Biochemist: The target is a ModE family transcriptional regulator from Gammaproteobacteria, and the binder is a 72-residue minibinder.

Target: MALNSHPEQLVQSFLMGSQQTRSGQRRLLLLSKIGSLGSLSAAAKACGLSYKGAWQAIEAMNQAAGQDLVIAQKGGAGGGGMVLTPAGDALVNAYVLFNEQMQHWMRELESLSPGVLSQLEIMRKVSMKTSARNLFHGSVTDIKQGPVNCEVILAVGHDTQVVAQITPESLERLGLEVGSDAYALIKASWVLLTEDLNGALKTSARNQFCGEIIAIEAGAVNSDITLQMGSGQKISAIITNQSVENLELFVGGRCCALVKASHVLLAVSD

Starting design: MSFFEYVLEEMRELFEEFLDPYEYFVELVDDEPDPIDKEVFKKFKEHIDDLRDDFDDFFELIRDILEEFDDD

Predicted starting complex, target first:
Amino acid sequence: MALNSHPEQLVQSFLMGSQQTRSGQRRLLLLSKIGSLGSLSAAAKACGLSYKGAWQAIEAMNQAAGQDLVIAQKGGAGGGGMVLTPAGDALVNAYVLFNEQMQHWMRELESLSPGVLSQLEIMRKVSMKTSARNLFHGSVTDIKQGPVNCEVILAVGHDTQVVAQITPESLERLGLEVGSDAYALIKASWVLLTEDLNGALKTSARNQFCGEIIAIEAGAVNSDITLQMGSGQKISAIITNQSVENLELFVGGRCCALVKASHVLLAVSD
Amino acid sequence: MSFFEYVLEEMRELFEEFLDPYEYFVELVDDEPDPIDKEVFKKFKEHIDDLRDDFDDFFELIRDILEEFDDD
Repeated sequence: MALNSHPEQLVQSFLMGSQQTRSGQRRLLLLSKIGSLGSLSAAAKACGLSYKGAWQAIEAMNQAAGQDLVIAQKGGAGGGGMVLTPAGDALVNAYVLFNEQMQHWMRELESLSPGVLSQLEIMRKVSMKTSARNLFHGSVTDIKQGPVNCEVILAVGHDTQVVAQITPESLERLGLEVGSDAYALIKASWVLLTEDLNGALKTSARNQFCGEIIAIEAGAVNSDITLQMGSGQKISAIITNQSVENLELFVGGRCCALVKASHVLLAVSD
Repeated sequence: MSFFEYVLEEMRELFEEFLDPYEYFVELVDDEPDPIDKEVFKKFKEHIDDLRDDFDDFFELIRDILEEFDDD
């Protein structure tokens, strides 16, 4: 997870792989601390390991590498020193360089597009590892403030509006005002589909997006349906296979997507 | 696969995990003709592509460092 990763977690994963346990992550950090501190007891303390646990981690790493990465050195303060072998030093240097380079790349991306990074963080939180996420960019055309909730209307493209319901706290935190650029994120599993009745259907869902079905991807229980609206905008829905059958959905057919205003997430680029 | 080769492959996987959400965002925005400033987006997209090239160069540097110690 690059955006939320700490350099030390990347180092731990780098040395022992992503398939290792939490104790394996500490073994990777231990190697780095031995190189910097020169003492097993000091390095173990820095990693939250017992001395015995640290020694076992060293043995495991040396065995995995098929050579010594760490060796003992007599006469160290605190009851015995340890040093990295040339191979151990090369390994530590490699992941230090890697972490520094990763941090450099993250800073470069942030300097170019701070608003884009905000959107990426939101996408990660909502559904980065699941199918179909809906992202719309537009400008705020209206804000209706009430005592408990605020309604924000986002103009998307030429003829599409997205209505979001957020708290007054969120409105203030986002710094939204009429004319602001904003993004709307809608999770595909929160999108409902219904027949296209040419706008005649009245529901409590404030958002209705009608269009042509351009893709249906069937799974074991659910299907991923993609609609294309007249503006060219696309919206994805994940619904049950029974619903696909009941609505008689097919590629080339028409339907409408319904989304509650409270299910629209807003983000801003700063 | 040797230990050092395993380490190199984990670096690649970490880089891919880092870059994947950015590439996914580029994919989403490419299908939206008006949602973002075209010059800002073009520059961001080009930078994402440049990062892959930079990684390839960096990866070869790290491979050279580690291969000196990967005798078996």

How does it sit?

Structural biologist: Every structure and binding effect here is a computational prediction, not a measurement. Two binder helices lie along a largely hydrophobic surface. At one end, binder F3, L66 and F69 cover an alanine-rich patch around target A65 and A90. In the middle, binder M11, F18 and F58 meet the stretch from target A94 to L109. Farther along, binder F25 and F44 reach target L120 and V116, respectively.

Biochemist: What happens with E to D at position 16 and L to M at position 51?

Structural biologist: Predicted affinity is essentially unchanged, so the start remains the incumbent. The pose shifts, but neither acid at 16 holds a steady contact, and M51 lies against target W105 and L109, as the similarly hydrophobic leucine does.

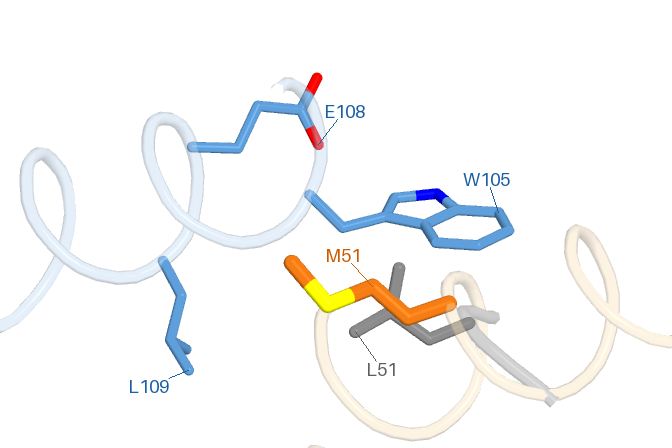
L to M at position 51 near target W105, E108 and L109, with the old binder overlaid on the new pose (old side chain gray, new orange, target blue). Each close-up shows one of several predicted models, with close polar atoms joined by dashes; the text follows the consensus of the predictions, so the two can differ.

Biochemist: And M to A at position 11 with F to I at position 18?

Structural biologist: That is predicted to destabilize the complex severely. In the incumbent, M11 touches target F14, A94 and F98, while F18 meets target M102, W105, M106 and L109. Shrinking both first-helix residues may hollow out the interface, but the variant has no reliable pose to inspect.

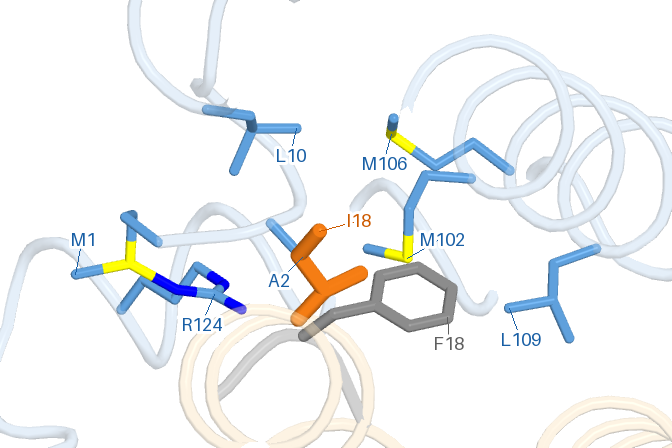
F to I at position 18, overlaid on the earlier pose, near target M102, M106 and L109.

Biochemist: What about F to K at position 18, D to E at 54 and L to A at 66?

Structural biologist: Predicted affinity falls sharply, again without a trustworthy pose. Lysine would bring charge into a greasy site, and alanine would shorten the reach to target A90 and A94. Either seems likelier to matter than lengthening the acid beside target W105.

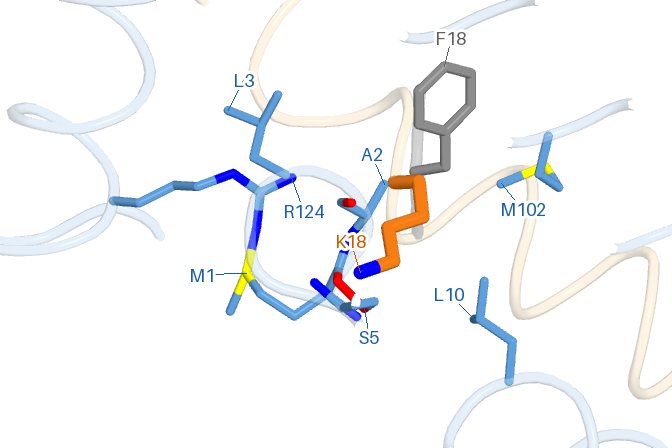
F to K at position 18, overlaid on the earlier pose, near target L10, M102 and R124.

Biochemist: Take L to E at position 14, L to M at 51 and F to A at 55.

Structural biologist: This variant is predicted to boost binding and becomes the incumbent. Binder 14 gives up target L10 and F14, keeps target F98 and forms a salt bridge with target R22. M51 and A55 still touch target W105, and binder F59 now reaches target F98, perhaps using the room alanine leaves. No swap can be credited alone.

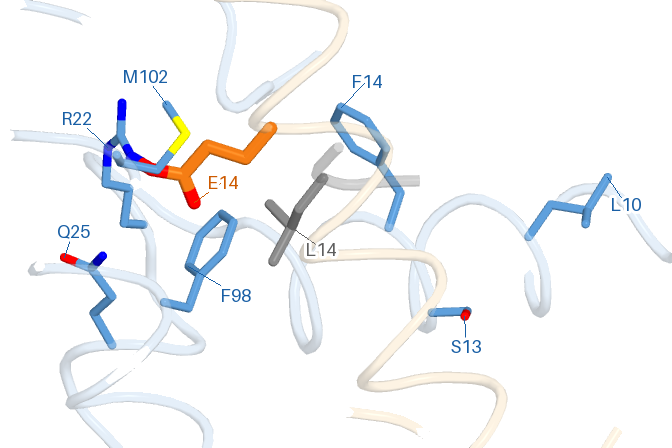
L to E at position 14, with target F14, R22 and F98.

Biochemist: How about F to Y at position 3, E to Q at 32 and F to Y at 69?

Structural biologist: They are expected neither to help nor to hurt, so the incumbent stands. Y3 keeps target A64, A65 and L91, though not L69. Y69 preserves the contacts with target P86, A87 and A90 and the backbone hydrogen bond to target Q67. Loop residue Q32 settles against target V126. Both aromatic sites seem to accept a hydroxyl.

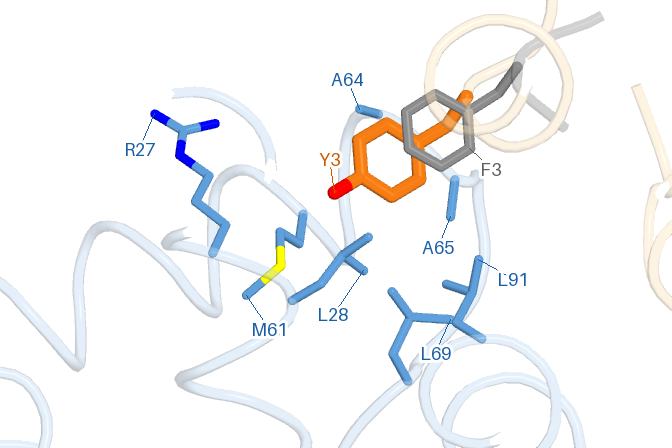
F to Y at position 3, with target A64, A65, L69 and L91.

Biochemist: Suppose we have F to L at position 3, F to S at 59 and F to W at 69.

Structural biologist: Together they are predicted to diminish binding greatly. No dependable pose emerges, so explanations are tentative: leucine may underfill the site by target L91, serine may abandon target F98, and tryptophan may crowd target A87 and A90.

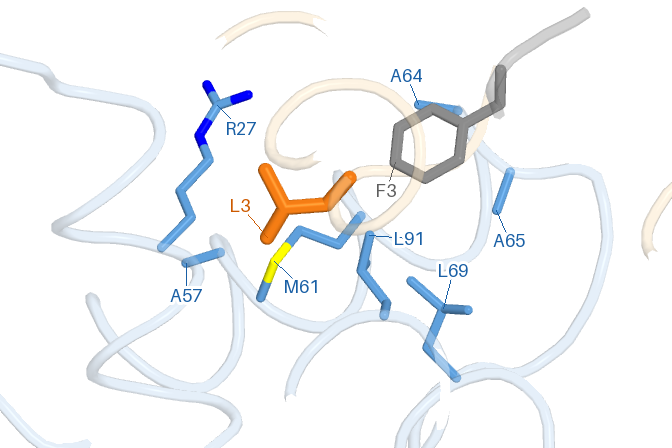
F to L at position 3, overlaid on the earlier pose, near target A65, L69 and L91.

Biochemist: What do P to L at position 21 and L to M at position 28 do?

Structural biologist: They are predicted to stabilize the complex, and both carry forward in a new incumbent. Proline only grazes the target, whereas L21 nestles against target F14, M123 and R124; leucine also generally suits a helix better. Binder 28 lets go of target M123. As the pose shifts, binder Y6 hydrogen-bonds to target S23, and binder F18 leaves target W105 and L109.

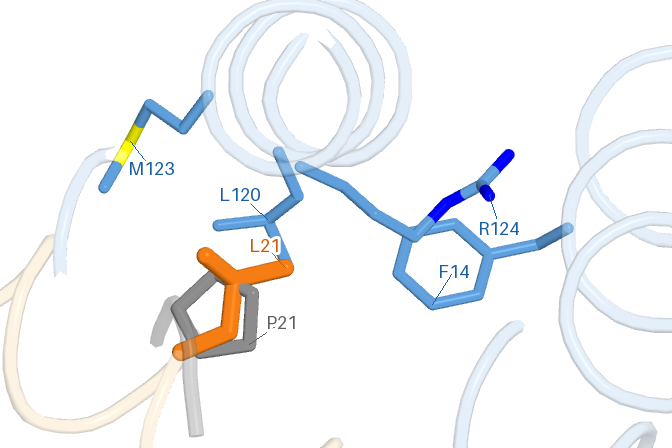
P to L at position 21, with the old binder overlaid on the new pose, near target F14, M123 and R124.

Biochemist: Consider D to N at position 31, E to Q at 32 and F to Y at 69.

Structural biologist: Predicted affinity holds steady, and the incumbent stays. In the binder's loop, where the acids have no stable partners, N31 meets target Q233 and Q32 brushes target H137. Y69 again reproduces phenylalanine's contacts.

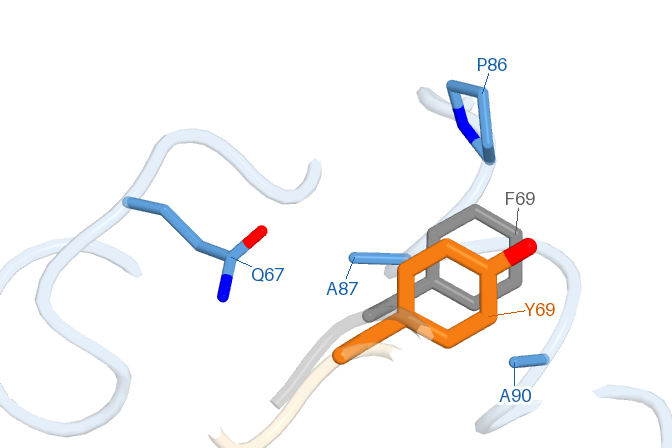
F to Y at position 69, with target Q67, P86, A87 and A90.

Biochemist: And L to P at position 21 with D to N at position 31?

Structural biologist: The pair is expected to hurt. P21 loses leucine's hold on target F14, M123 and R124, and the pose moves, returning binder F18 to target W105 and L109. N31 makes no lasting contact and appears in the preceding neutral variant, so proline is the likely cause. That suggests L21 drives the earlier gain.

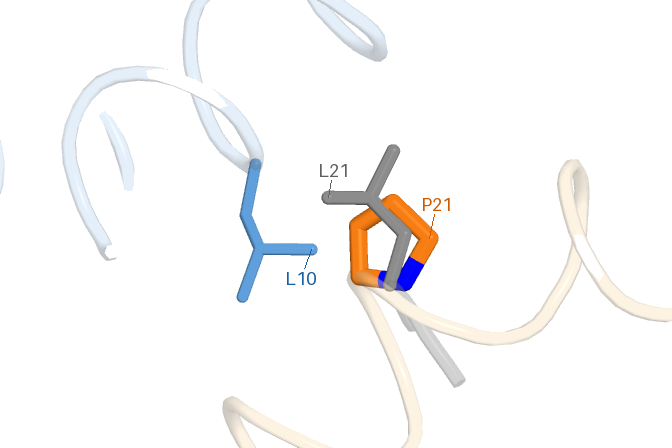
L to P at position 21, with the old binder overlaid on the new pose, near target L10.

Biochemist: What comes of F to V at position 4, M to F at 11 and L to M at 21?

Structural biologist: Predicted affinity falls. V4 loses target A65 and L91, and M21 keeps target F14 and R124 but loses M123. F11 retains methionine's partners and adds target L28, which binder V7 gives up. The extra bulk apparently fails to offset thinner packing elsewhere.

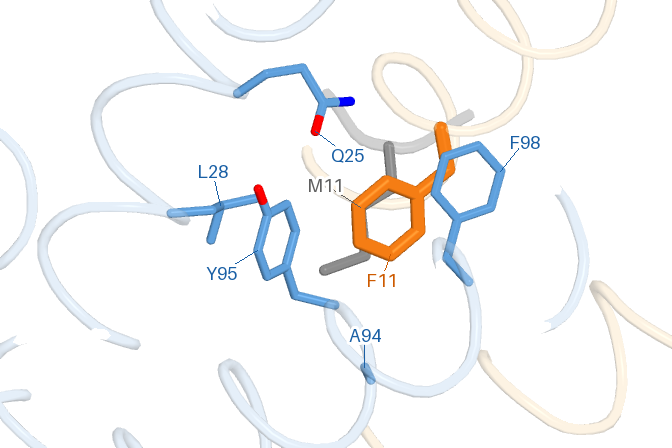
M to F at position 11, with target L28, A94, Y95 and F98.

Biochemist: How do F to V at position 3, E to W at 10 and Y to D at 24 fare?

Structural biologist: They are predicted to diminish binding. F3 spans target M61, A64, A65, L69 and L91; valine reaches only A65. W10 trades hydrogen bonds to the backbone of target G24 and Q25 for contacts including target Y95 and F98. D24 scarcely reaches target M123, tyrosine's partner. Lost hydrophobic coverage is a plausible cause.

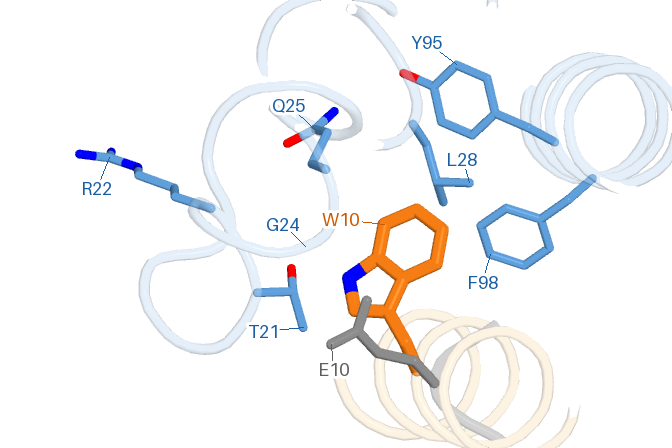
E to W at position 10, with target G24, Q25, Y95 and F98.

Biochemist: Take Y to Q at position 24, F to V at 44 and L to P at 66.

Structural biologist: This combination is expected to hurt badly. The pose shifts, and Q24 only skims target M123. V44 loses target L109 and V116, while P66 loses target L91 and A94 and may also distort the second helix. Both ends of the interface seem to loosen.

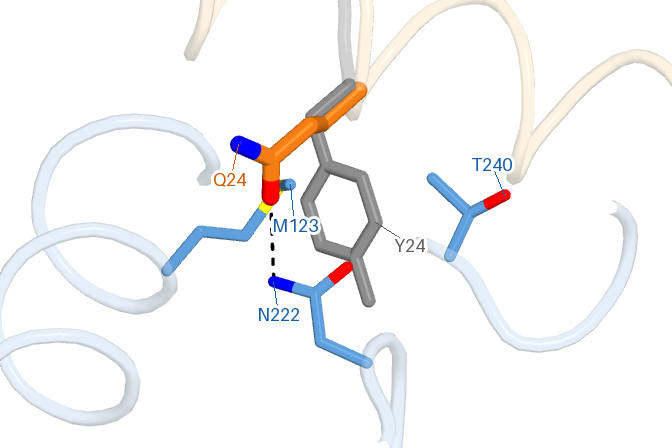
Y to Q at position 24, with the old binder overlaid on the new pose, near target M123.

Biochemist: What about E to M at position 10, E to A at 14 and F to T at 15?

Structural biologist: Predicted affinity hardly moves, leaving the incumbent in place. M10 exchanges hydrogen bonds for packing near target T21 and L28. A14 touches target F14 instead of S18, R22 and F98, while T15 keeps target M102 and W105. Binder E17's salt bridge to target R22 also goes, so these polar contacts look replaceable.

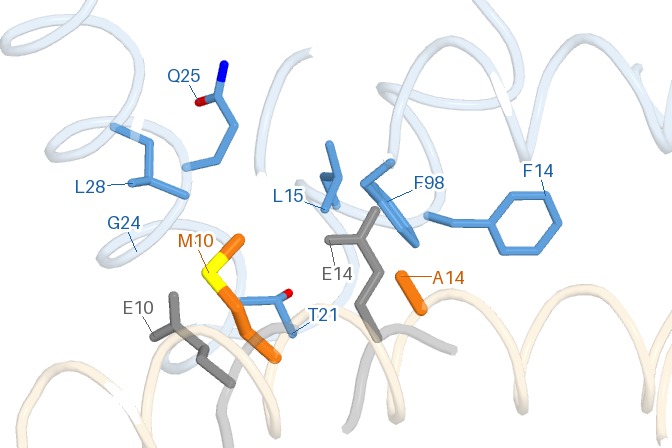
E to M at position 10 and E to A at position 14, with target F14, T21, Q25 and L28.

Biochemist: And F to L at position 15, Y to F at 22 and K to Y at 43?

Structural biologist: They are predicted to destabilize the complex strongly. L15 keeps target M102 and W105, and F22 adds target L120 to L109. Y43 loses lysine's contact with target L112, while binder F44 and H47 lose target V116 and L109, respectively. These modest changes do not explain so large a drop.

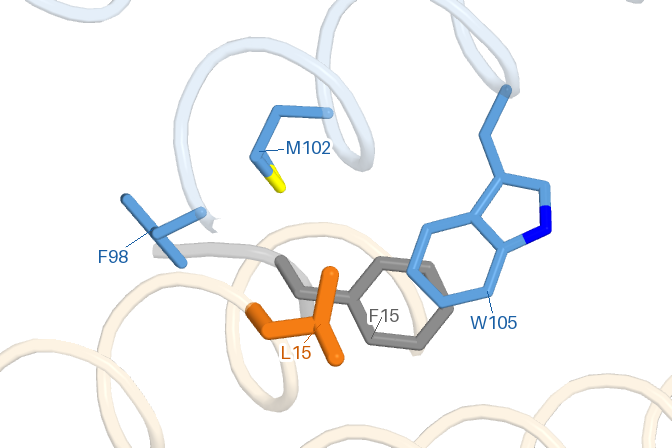
F to L at position 15, with target F98, M102 and W105.

Biochemist: What happens with E to A at position 10, F to I at 18 and F to H at 44?

Structural biologist: Predicted affinity falls steeply. A10 loses the hydrogen bonds without gaining methionine's packing. I18 keeps target F14, M102 and M106 but misses L120. The more polar H44 loses target L109 and V116, as valine does. Both phenylalanine sites probably need a large nonpolar ring.

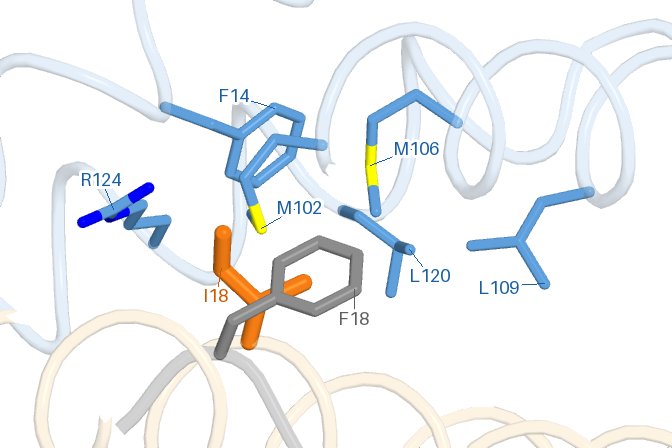
F to I at position 18, with target F14, M102, M106 and L120.

Biochemist: Which design comes out best?

Structural biologist: The incumbent carrying E14, L21, M28, M51 and A55. Its predicted binding is far stronger than the start's, and its interface is confidently modelled.

Final design: MSFFEYVLEEMREEFEEFLDLYEYFVEMVDDEPDPIDKEVFKKFKEHIDDMRDDADDFFELIRDILEEFDDD

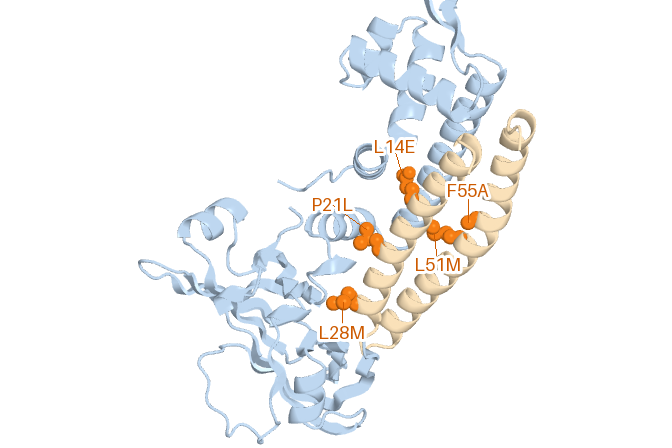
The final complex, with the target pale blue, the binder pale orange and side chains differing from the start as orange spheres.

Biochemist: So what does this target want?

Structural biologist: The predictions favor hydrophobic coverage along both binder helices. They favor phenylalanine or tyrosine at binder 3 and 69 and leucine at 66, over the alanine-rich patch. They also favor phenylalanine at 18 against target M102 and M106, phenylalanine at 44 against target L109 and V116, and leucine at 21 and tyrosine at 24 against target M123.

Binder 10 and 14 can be acidic or, swapped together, nonpolar; 55 can be small, and loop positions 31 and 32 accept amides. Avoid proline at 21 or 66, and smaller or more polar residues at 3, 18, 24 and 44, tyrosine at 3 excepted. Because the swaps come in groups, these preferences are inferences, best supported where a pattern recurs.